The target was the inhibitor of cysteine peptidase from Trypanozoon.

Target sequence: MSHNLFTEEDNNKTIRMVIGETFTIELKSNPTTGYTWLRSGLAGTELSDCTFAIQSKFNNRAPHDNHKNHRRLLVGAGGTMVLEVKALKPGKHTLSLAYGRPWVGFNAAAKRYNIHVEATA

Starting binder sequence: SQEERFTKEEIFIIFRQFLRFAKQFGISRREARKIMQEFIQYMKKEGFTPSEADIRALRRVIQ

Modelled complex:
């Protein structure tokens, strides 16, 4: 389980996997600023291509006071963008992400995240 | 790529997709309106003028 879940601490790591297997990336995200995670070489909010199939969702539930944890998450707070990633091609590929505004583009984004994938058939 | 520039149509599609996506993250209507204003100013700075239909479509996504 834990070897299939990656976070900011795993930036630039190399993983080995079989084509069709899925791994999960969880990255901090606050869309109230107009920012989200972008993928290199793709337009806007697109994340999938012929190399990686990616499903994304947002988890805005974070630990909160022991009293009323669900209310804390309703106030413009950031959360976690969850990426379910499947490698579609064998070989060495890099999944390159950057945190930015989609209409401005990937290259203007400052915060980067990479996972190097070695995929076997 | 680093060299890719979006057309007006692409920028609007991208922004609308982002607003729909961001609603799933729980942004408020006030926050969405602020982001929309910043987006409109960005478009004008880049030489694109949004049409009335474009503005109406953006407002629907915020609703």
């Amino acid at each position: 389980m834990s070897h299939n879940l990656f976070t900011e601490e795993d930036n630039n790591k190399t993983i080995r996997m079989v084509i069709g297997e899925t791994f999960t990336i969880e990255l901090k995200s606050n869309p109230t600023t107009g920012y989200t995670w972008l993928r290199s070489g793709l337009a806007g909010t697109e994340l999938s291509d012929c190399t990686f199939a990616i499903q994304s969702k947002f988890n805005n539930r974070a630990p909160h006071d022991n009293h009323k944890n669900h209310r804390r998450l309703l106030v413009g707070a950031g959360g976690t963008m969850v990426l379910e990633v499947k490698a579609l091609k064998p070989g060495k590929h890099t999944l390159s992400l950057a945190y930015g505004r989609p209409w401005v583009g990937f290259n203007a984004a400052a915060k980067r995240y990479n996972i190097h994938v070695e995929a076997t058939a | 790529s680093q060299e890719e520039r979006f057309t007006k149509e692409e920028i609007f599609i991208i922004f609308r997709q982002f607003l729909r996506f961001a609603k799933q993250f729980g942004i408020s209507r006030r926050e969405a309106r602020k982001i929309m204003q910043e987006f409109i100013q960005y478009m004008k700075k880049e030489g694109f003028t949004p049409s009335e239909a474009d503005i109406r479509a953006l407002r629907r996504v915020i609703q």

All structures and outcomes described here were predicted by computation, and none was measured in an experiment.

## Design 1: F25A

The F25A mutation was predicted to leave the binder less able to bind the target than the reference, meaning the best design so far, which here was the starting sequence. In the binder's first helix, F25 had rested against target P31 and F58. With alanine there, the complex could not be modelled reliably. A methyl group was probably too short to reach these nonpolar side chains, and the reference was kept.

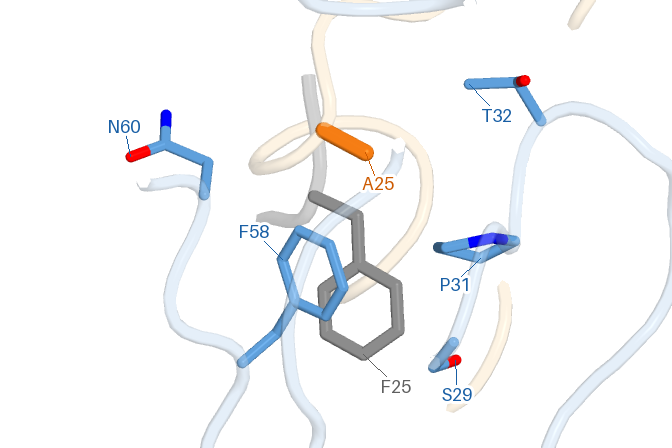
F25A beside target P31, T32 and F58, with the old side chain in gray, the new one in orange and target residues in blue. Only one of the repeated predictions is pictured each time, with dashes for its possible hydrogen bonds; the text counts only contacts that most of the models share.

## Design 2: F18I

Judged against the reference, the F18I variant's predicted hold on the target was much looser. F18, also in the first helix, had lain among target P31, G34, T36, P102 and W103, bridging two stretches of the target chain. The variant had no dependable binding pose. Isoleucine is hydrophobic too, but its smaller, branched shape apparently could not stand in for a broad, flat ring.

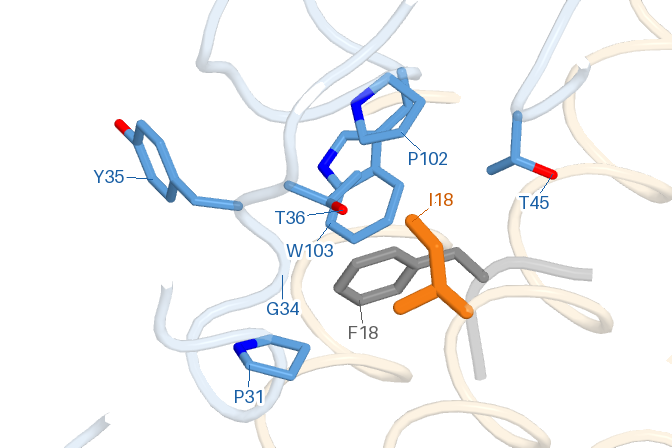
F18I among target P31, G34, T36, P102 and W103.

## Design 3: I14V

With I14V, the binder was computed to underperform the reference. I14 in the first helix had touched target G44, P102 and W103, whereas valine reached only P102. Binder F21 also lost its contact with target M81. Valine is just one carbon smaller, so the extra reach of isoleucine seemed to matter here.

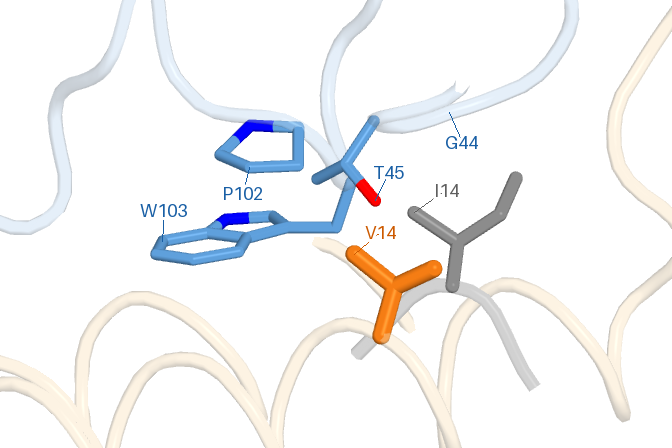
I14V near target G44, P102 and W103.

## Design 4: F18N

F18N was expected to leave the binder far less able to bind. No trustworthy pose emerged once the ring between target P31 and W103 was gone. Asparagine is small and polar, so it probably left a gap while bringing an amide into largely nonpolar surroundings.

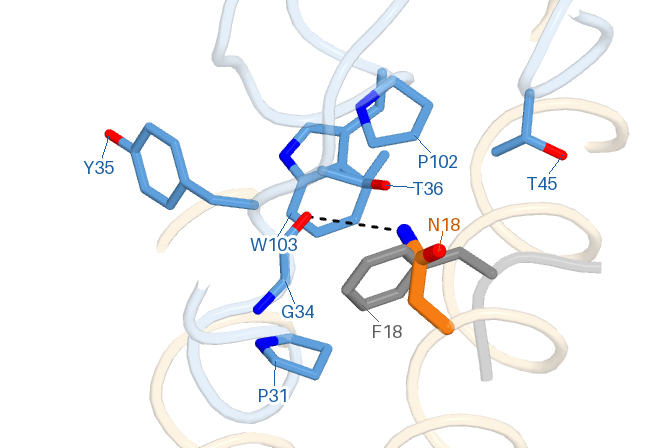
F18N with target P31, G34, T36, P102 and W103.

## Design 5: F15L

The modelled grip of the F15L variant was looser than that of the reference. F15, in the first helix, had leaned on target W103, and leucine did the same. The contacts therefore did not explain the decline, although leucine may have covered the tryptophan less well in this design.

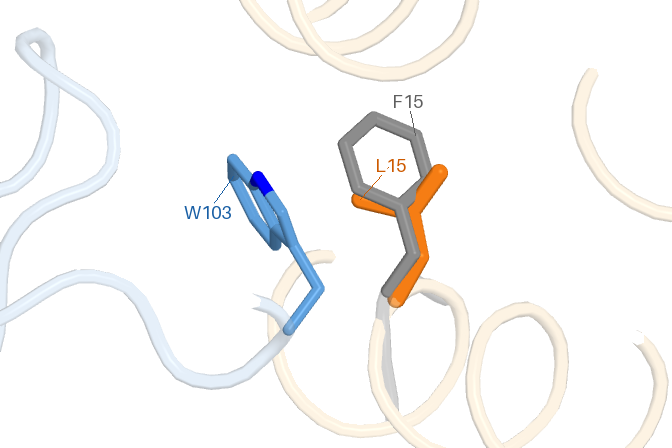
F15L next to target W103.

## Design 6: Y42L

The Y42L binder fell short of the reference in the prediction. Y42, in the binder's second helix, had sat against target W103 and V104, and the leucine variant could not be placed on the target with confidence. Leucine has neither the ring nor the polar hydroxyl of tyrosine, and a plain hydrophobic side chain appeared to be a poor substitute.

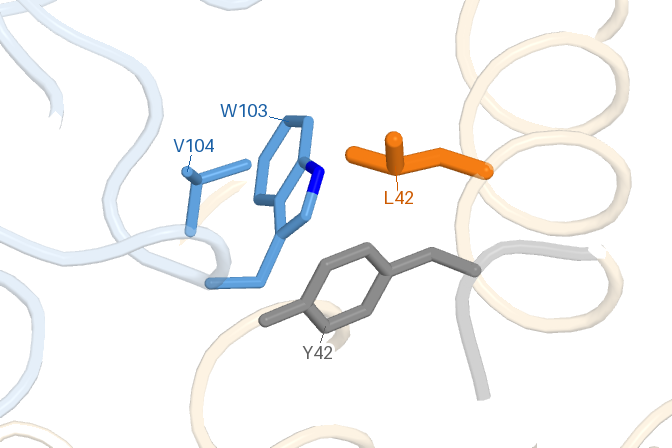
Y42L beside target W103 and V104.

## Design 7: F39R

F39R was predicted to weaken binding greatly. F39 in the second helix had contacted target W103, and with arginine the binding pose became uncertain. A flexible, charged side chain was presumably a poor replacement for a nonpolar ring, and its positive charge would also have been near that of target R101.

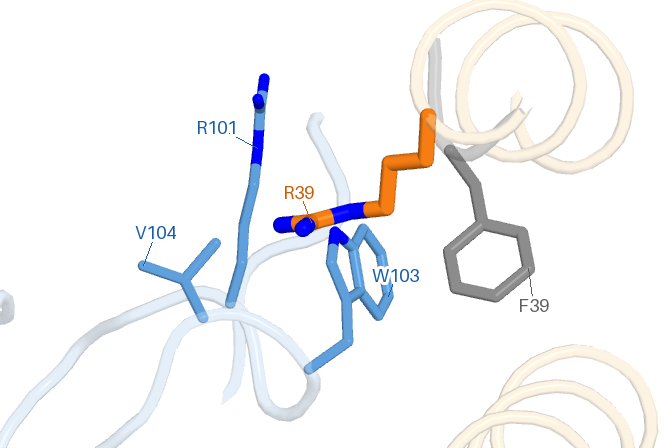
F39R, laid onto the earlier design's pose, with target R101, W103 and V104.

## Design 8: F18E

Compared with the reference, the F18E variant had a looser computed hold. It yielded no reliable pose in place of the one in which F18 had joined target P31, G34, T36, P102 and W103. Burying a carboxylate there would probably be costly, though the contacts did not show why the setback was milder than with isoleucine or asparagine. Hydrophobic, polar and acidic replacements had all fared worse, pointing to a need for the ring itself.

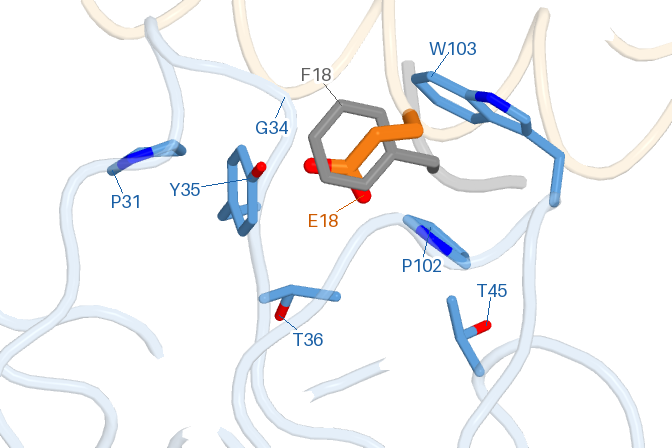
F18E amid target P31, G34, T36, P102 and W103.

## Design 9: K34S

With K34S, the binder was predicted to outperform the reference. Position 34 lay in the second helix, and neither lysine nor serine made a lasting contact with the target. The contacts thus offered no explanation for the gain. K34S was carried forward in the new reference.

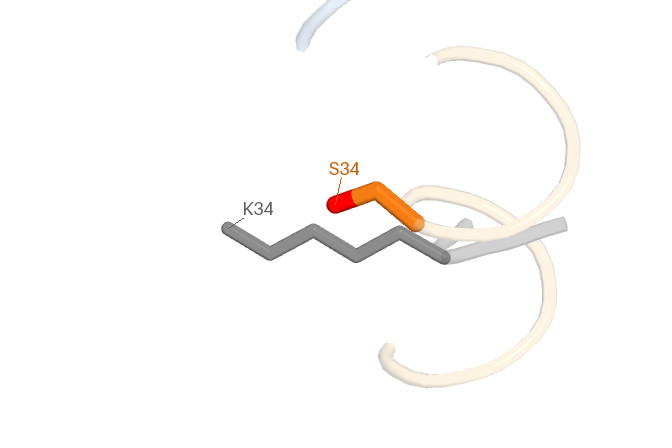
K34S, with no target residue close enough to be drawn.

## Design 10: Y42D

Y42D was expected to make the binder better able to bind the target. Aspartate kept the contacts that tyrosine had made with target W103 and V104, and added a salt bridge to target R101 and a hydrogen bond to W103. Binder E38 also settled against R101.

Set beside the leucine result, this suggested that position 42 gained more from polar partners than from hydrophobic bulk. A carboxylate can both pair with arginine and accept a hydrogen bond, and leucine can do neither. The reference now carried K34S and Y42D.

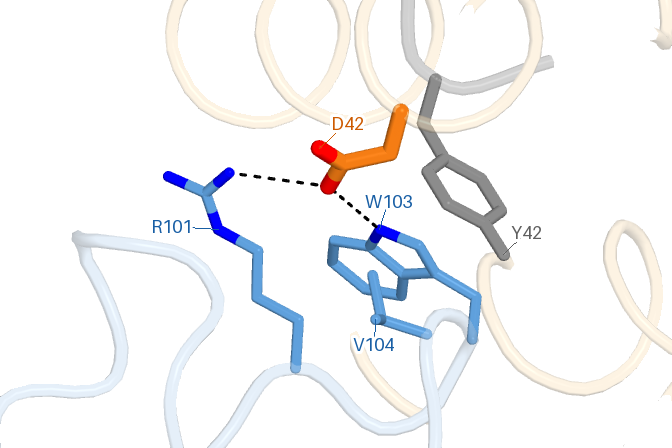
Y42D with target R101, W103 and V104.

## Design 11: F39K

The F39K variant's predicted hold was far looser than that of the reference. Replacing the ring that had met target W103 again left no credible pose. Like arginine, lysine put a flexible, positively charged chain where flat, nonpolar packing seemed to be needed.

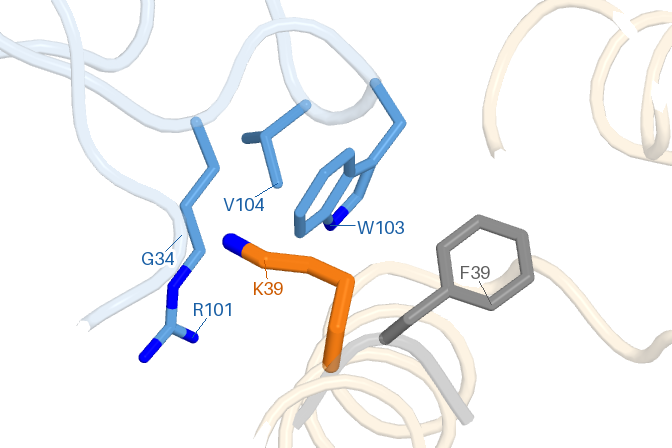
F39K, laid onto the earlier design's pose, near target G34, R101, W103 and V104.

## Design 12: R30Y and F39D

With R30Y and F39D together, the binder was computed to underperform the reference by a wide margin. R30, in the second helix, had made no persistent target contact, while F39 had rested on target W103. The double variant could not be positioned reliably. Given the earlier results at position 39, loss of the ring was the likelier cause, but the two mutations were not tested separately.

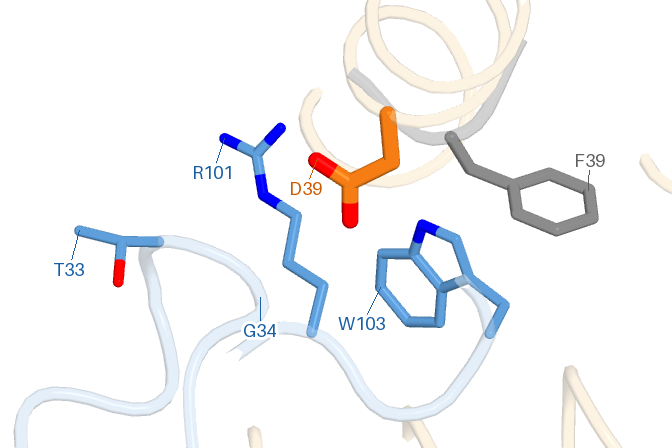
F39D, laid onto the earlier design's pose, with target T33, G34, R101 and W103.

## Design 13: F39Y

F39Y was predicted to leave the binder much less able to bind. Tyrosine kept the ring that had touched target W103 and added only a hydroxyl, yet the pose was again uncertain. Aromatic character alone was therefore not enough. Every replacement tried here had introduced a polar or charged group, which suggested a snug, nonpolar site, whether against the target or within the binder's own fold.

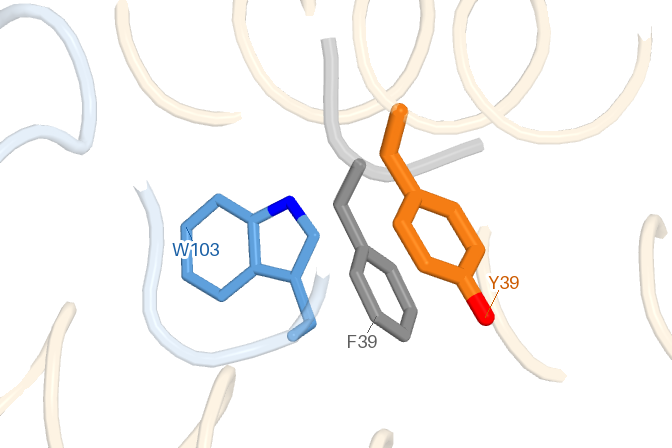
F39Y beside target W103.

## Design 14: I11K

Judged against the reference, the I11K variant had a firmer modelled hold. I11 in the first helix had only grazed target W103. Lysine lay against that residue and formed a hydrogen bond to its backbone, while binder I27 lost contact with target T32. Lysine probably suited the position because its long carbon chain can run along a ring and still deliver an amino group to a backbone carbonyl. I11K joined K34S and Y42D in the reference.

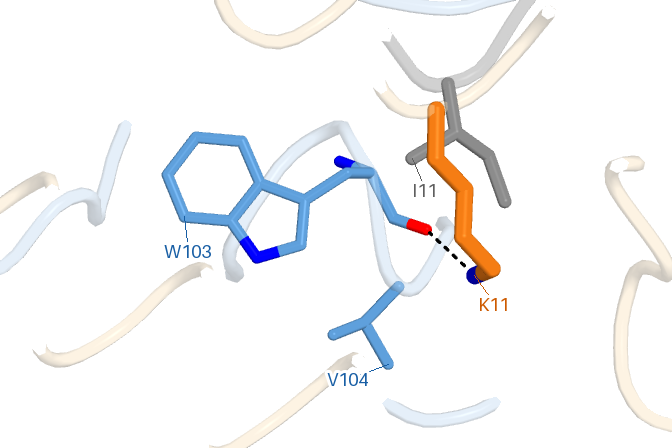
I11K near target W103 and V104.

## Design 15: F15L

When F15L was assessed on the updated reference, the binder was predicted to perform about as well as that design. Leucine again preserved the contact with target W103. At the start of the binder chain, S1 gained a contact with target N107, and Q2 met target F106 through packing and a hydrogen bond between backbones.

These additions brought no net gain, and F15L was not kept. The same mutation had been unfavorable in design 5, so its effect seemed to depend on the rest of the binder.

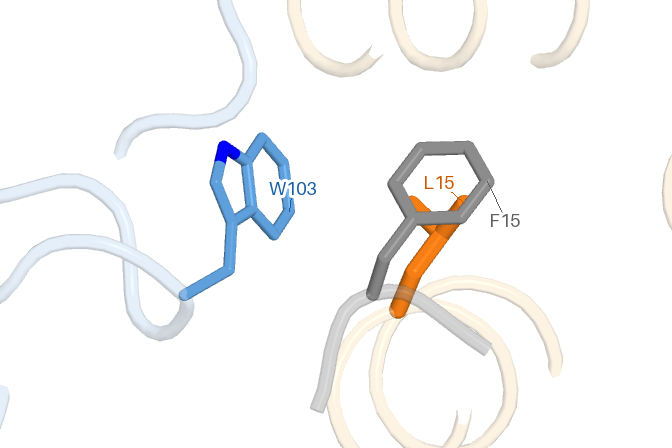
F15L against target W103.

## Design 16: F15Y and A22S

F15Y combined with A22S was expected to leave the binder about as able to bind as before. Tyrosine lay on target W103 as phenylalanine had. In the first helix, A22 had made no stable target contact, and serine merely brushed target P31. Both changes seemed to be tolerated, although opposing effects could have cancelled. Neither was carried forward.

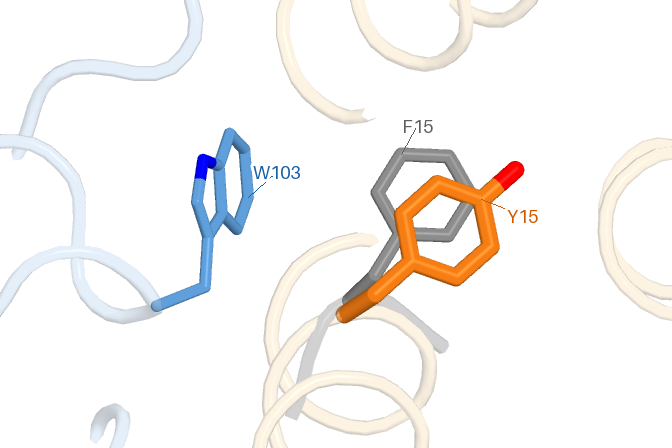
F15Y next to target W103.

## Design 17: A22L and E38H

With A22L and E38H, the predicted hold on the target was firmer than that of the reference. Leucine reached target P31 and F58, nonpolar side chains that alanine had not engaged. In the second helix, E38 had formed a salt bridge with target R101. Histidine replaced this with a hydrogen bond and lay against both R101 and target T33.

Elsewhere, binder F21 gained contacts with target S56 and K57, and binder S34 formed a hydrogen bond to the backbone of target T32, while binder I35 lost touch with target G34. Leucine plausibly filled a hydrophobic gap, and giving up the salt bridge may have been affordable because binder D42 also paired with R101. Neither mutation was tested alone, so the gain belonged to the pair, and both entered the reference.

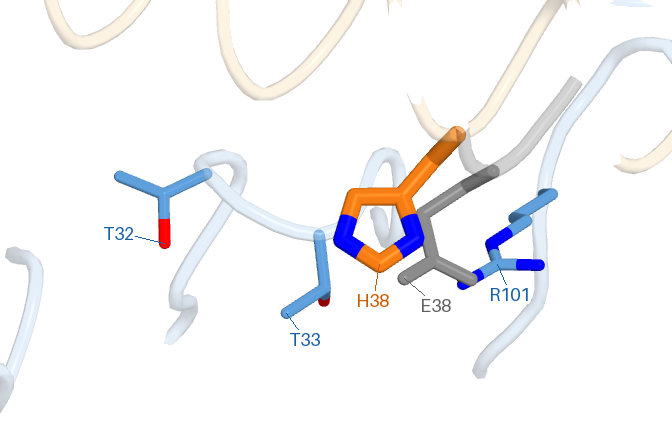
E38H with target T32, T33 and R101.

## Design 18: T7I

The T7I binder was computed to perform like the reference. Position 7 lay in the loop before the first helix, and neither threonine nor isoleucine engaged the target consistently. Neighboring binder F6 lost its contact with target W103, at no evident cost. The added hydrophobic group apparently had nothing on the target to cover, and it was not retained.

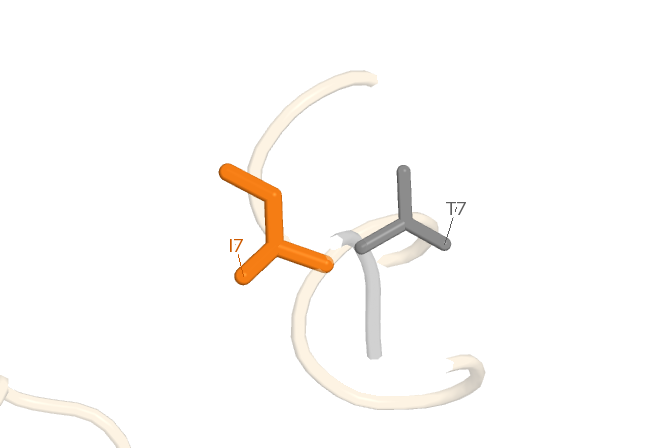
T7I, with no target residue near enough to be drawn.

## Design 19: R30E

R30E was predicted to leave binding essentially unchanged. Neither arginine nor glutamate at this second-helix position held a contact with the target, which probably explained why reversing the charge mattered so little. The reference stayed as it was.

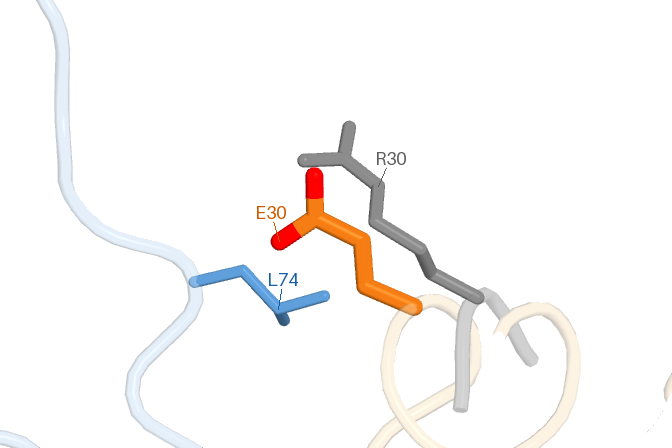
R30E shown with target L74.

## The final design

The best design overall was design 17, which carried I11K, A22L, K34S, E38H and Y42D. It was predicted to bind far better than the starting sequence, and its interface was modelled with confidence.

Final binder sequence: SQEERFTKEEKFIIFRQFLRFLKQFGISRREARSIMQHFIQDMKKEGFTPSEADIRALRRVIQ

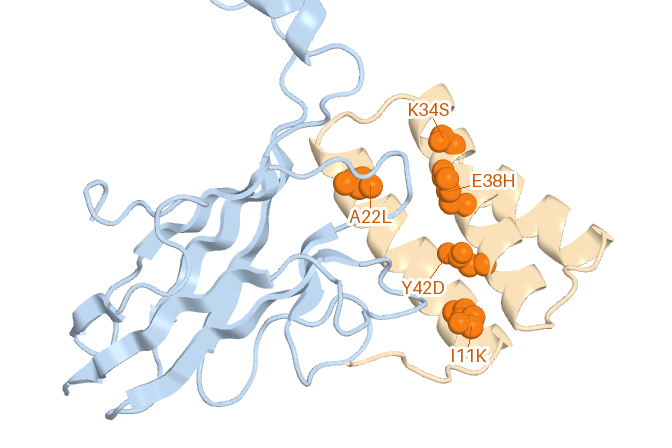
The whole final complex, with the target in pale blue, the binder in pale orange and the side chains that differ from the start as orange spheres.

## What the predictions favored

The predicted interface centered on the target loop from R101 to V104, above all W103. Binder F6, K11, I14, F15, F18, F39 and D42 all met this tryptophan. The predictions favored phenylalanine at binder positions 18 and 39, and isoleucine over valine at 14. Position 15 was more forgiving, accepting leucine or tyrosine in later designs, though without benefit.

A second patch, around target P31 and F58, appeared to suit large nonpolar side chains, supplied by binder F21, L22 and F25. The benefit of L22 was seen only together with H38.

Polar side chains were favored where they had a specific partner: lysine at binder position 11 for the backbone of target W103, and aspartate at 42 for target R101 and W103. In the final model, binder H38 also engaged R101, and binder S34 bonded to the backbone of target T32, although that bond appeared only after serine had been adopted. The binder's opening residues added backbone hydrogen bonds to target V104 and F106, but were never mutated.

The predictions argued against shrinking binder I14 or F25, replacing F18, placing leucine at 42, or adding any polar group at 39, even a single hydroxyl. The single mutations at binder positions 7 and 30, which had no stable target partner, made little difference to predicted binding.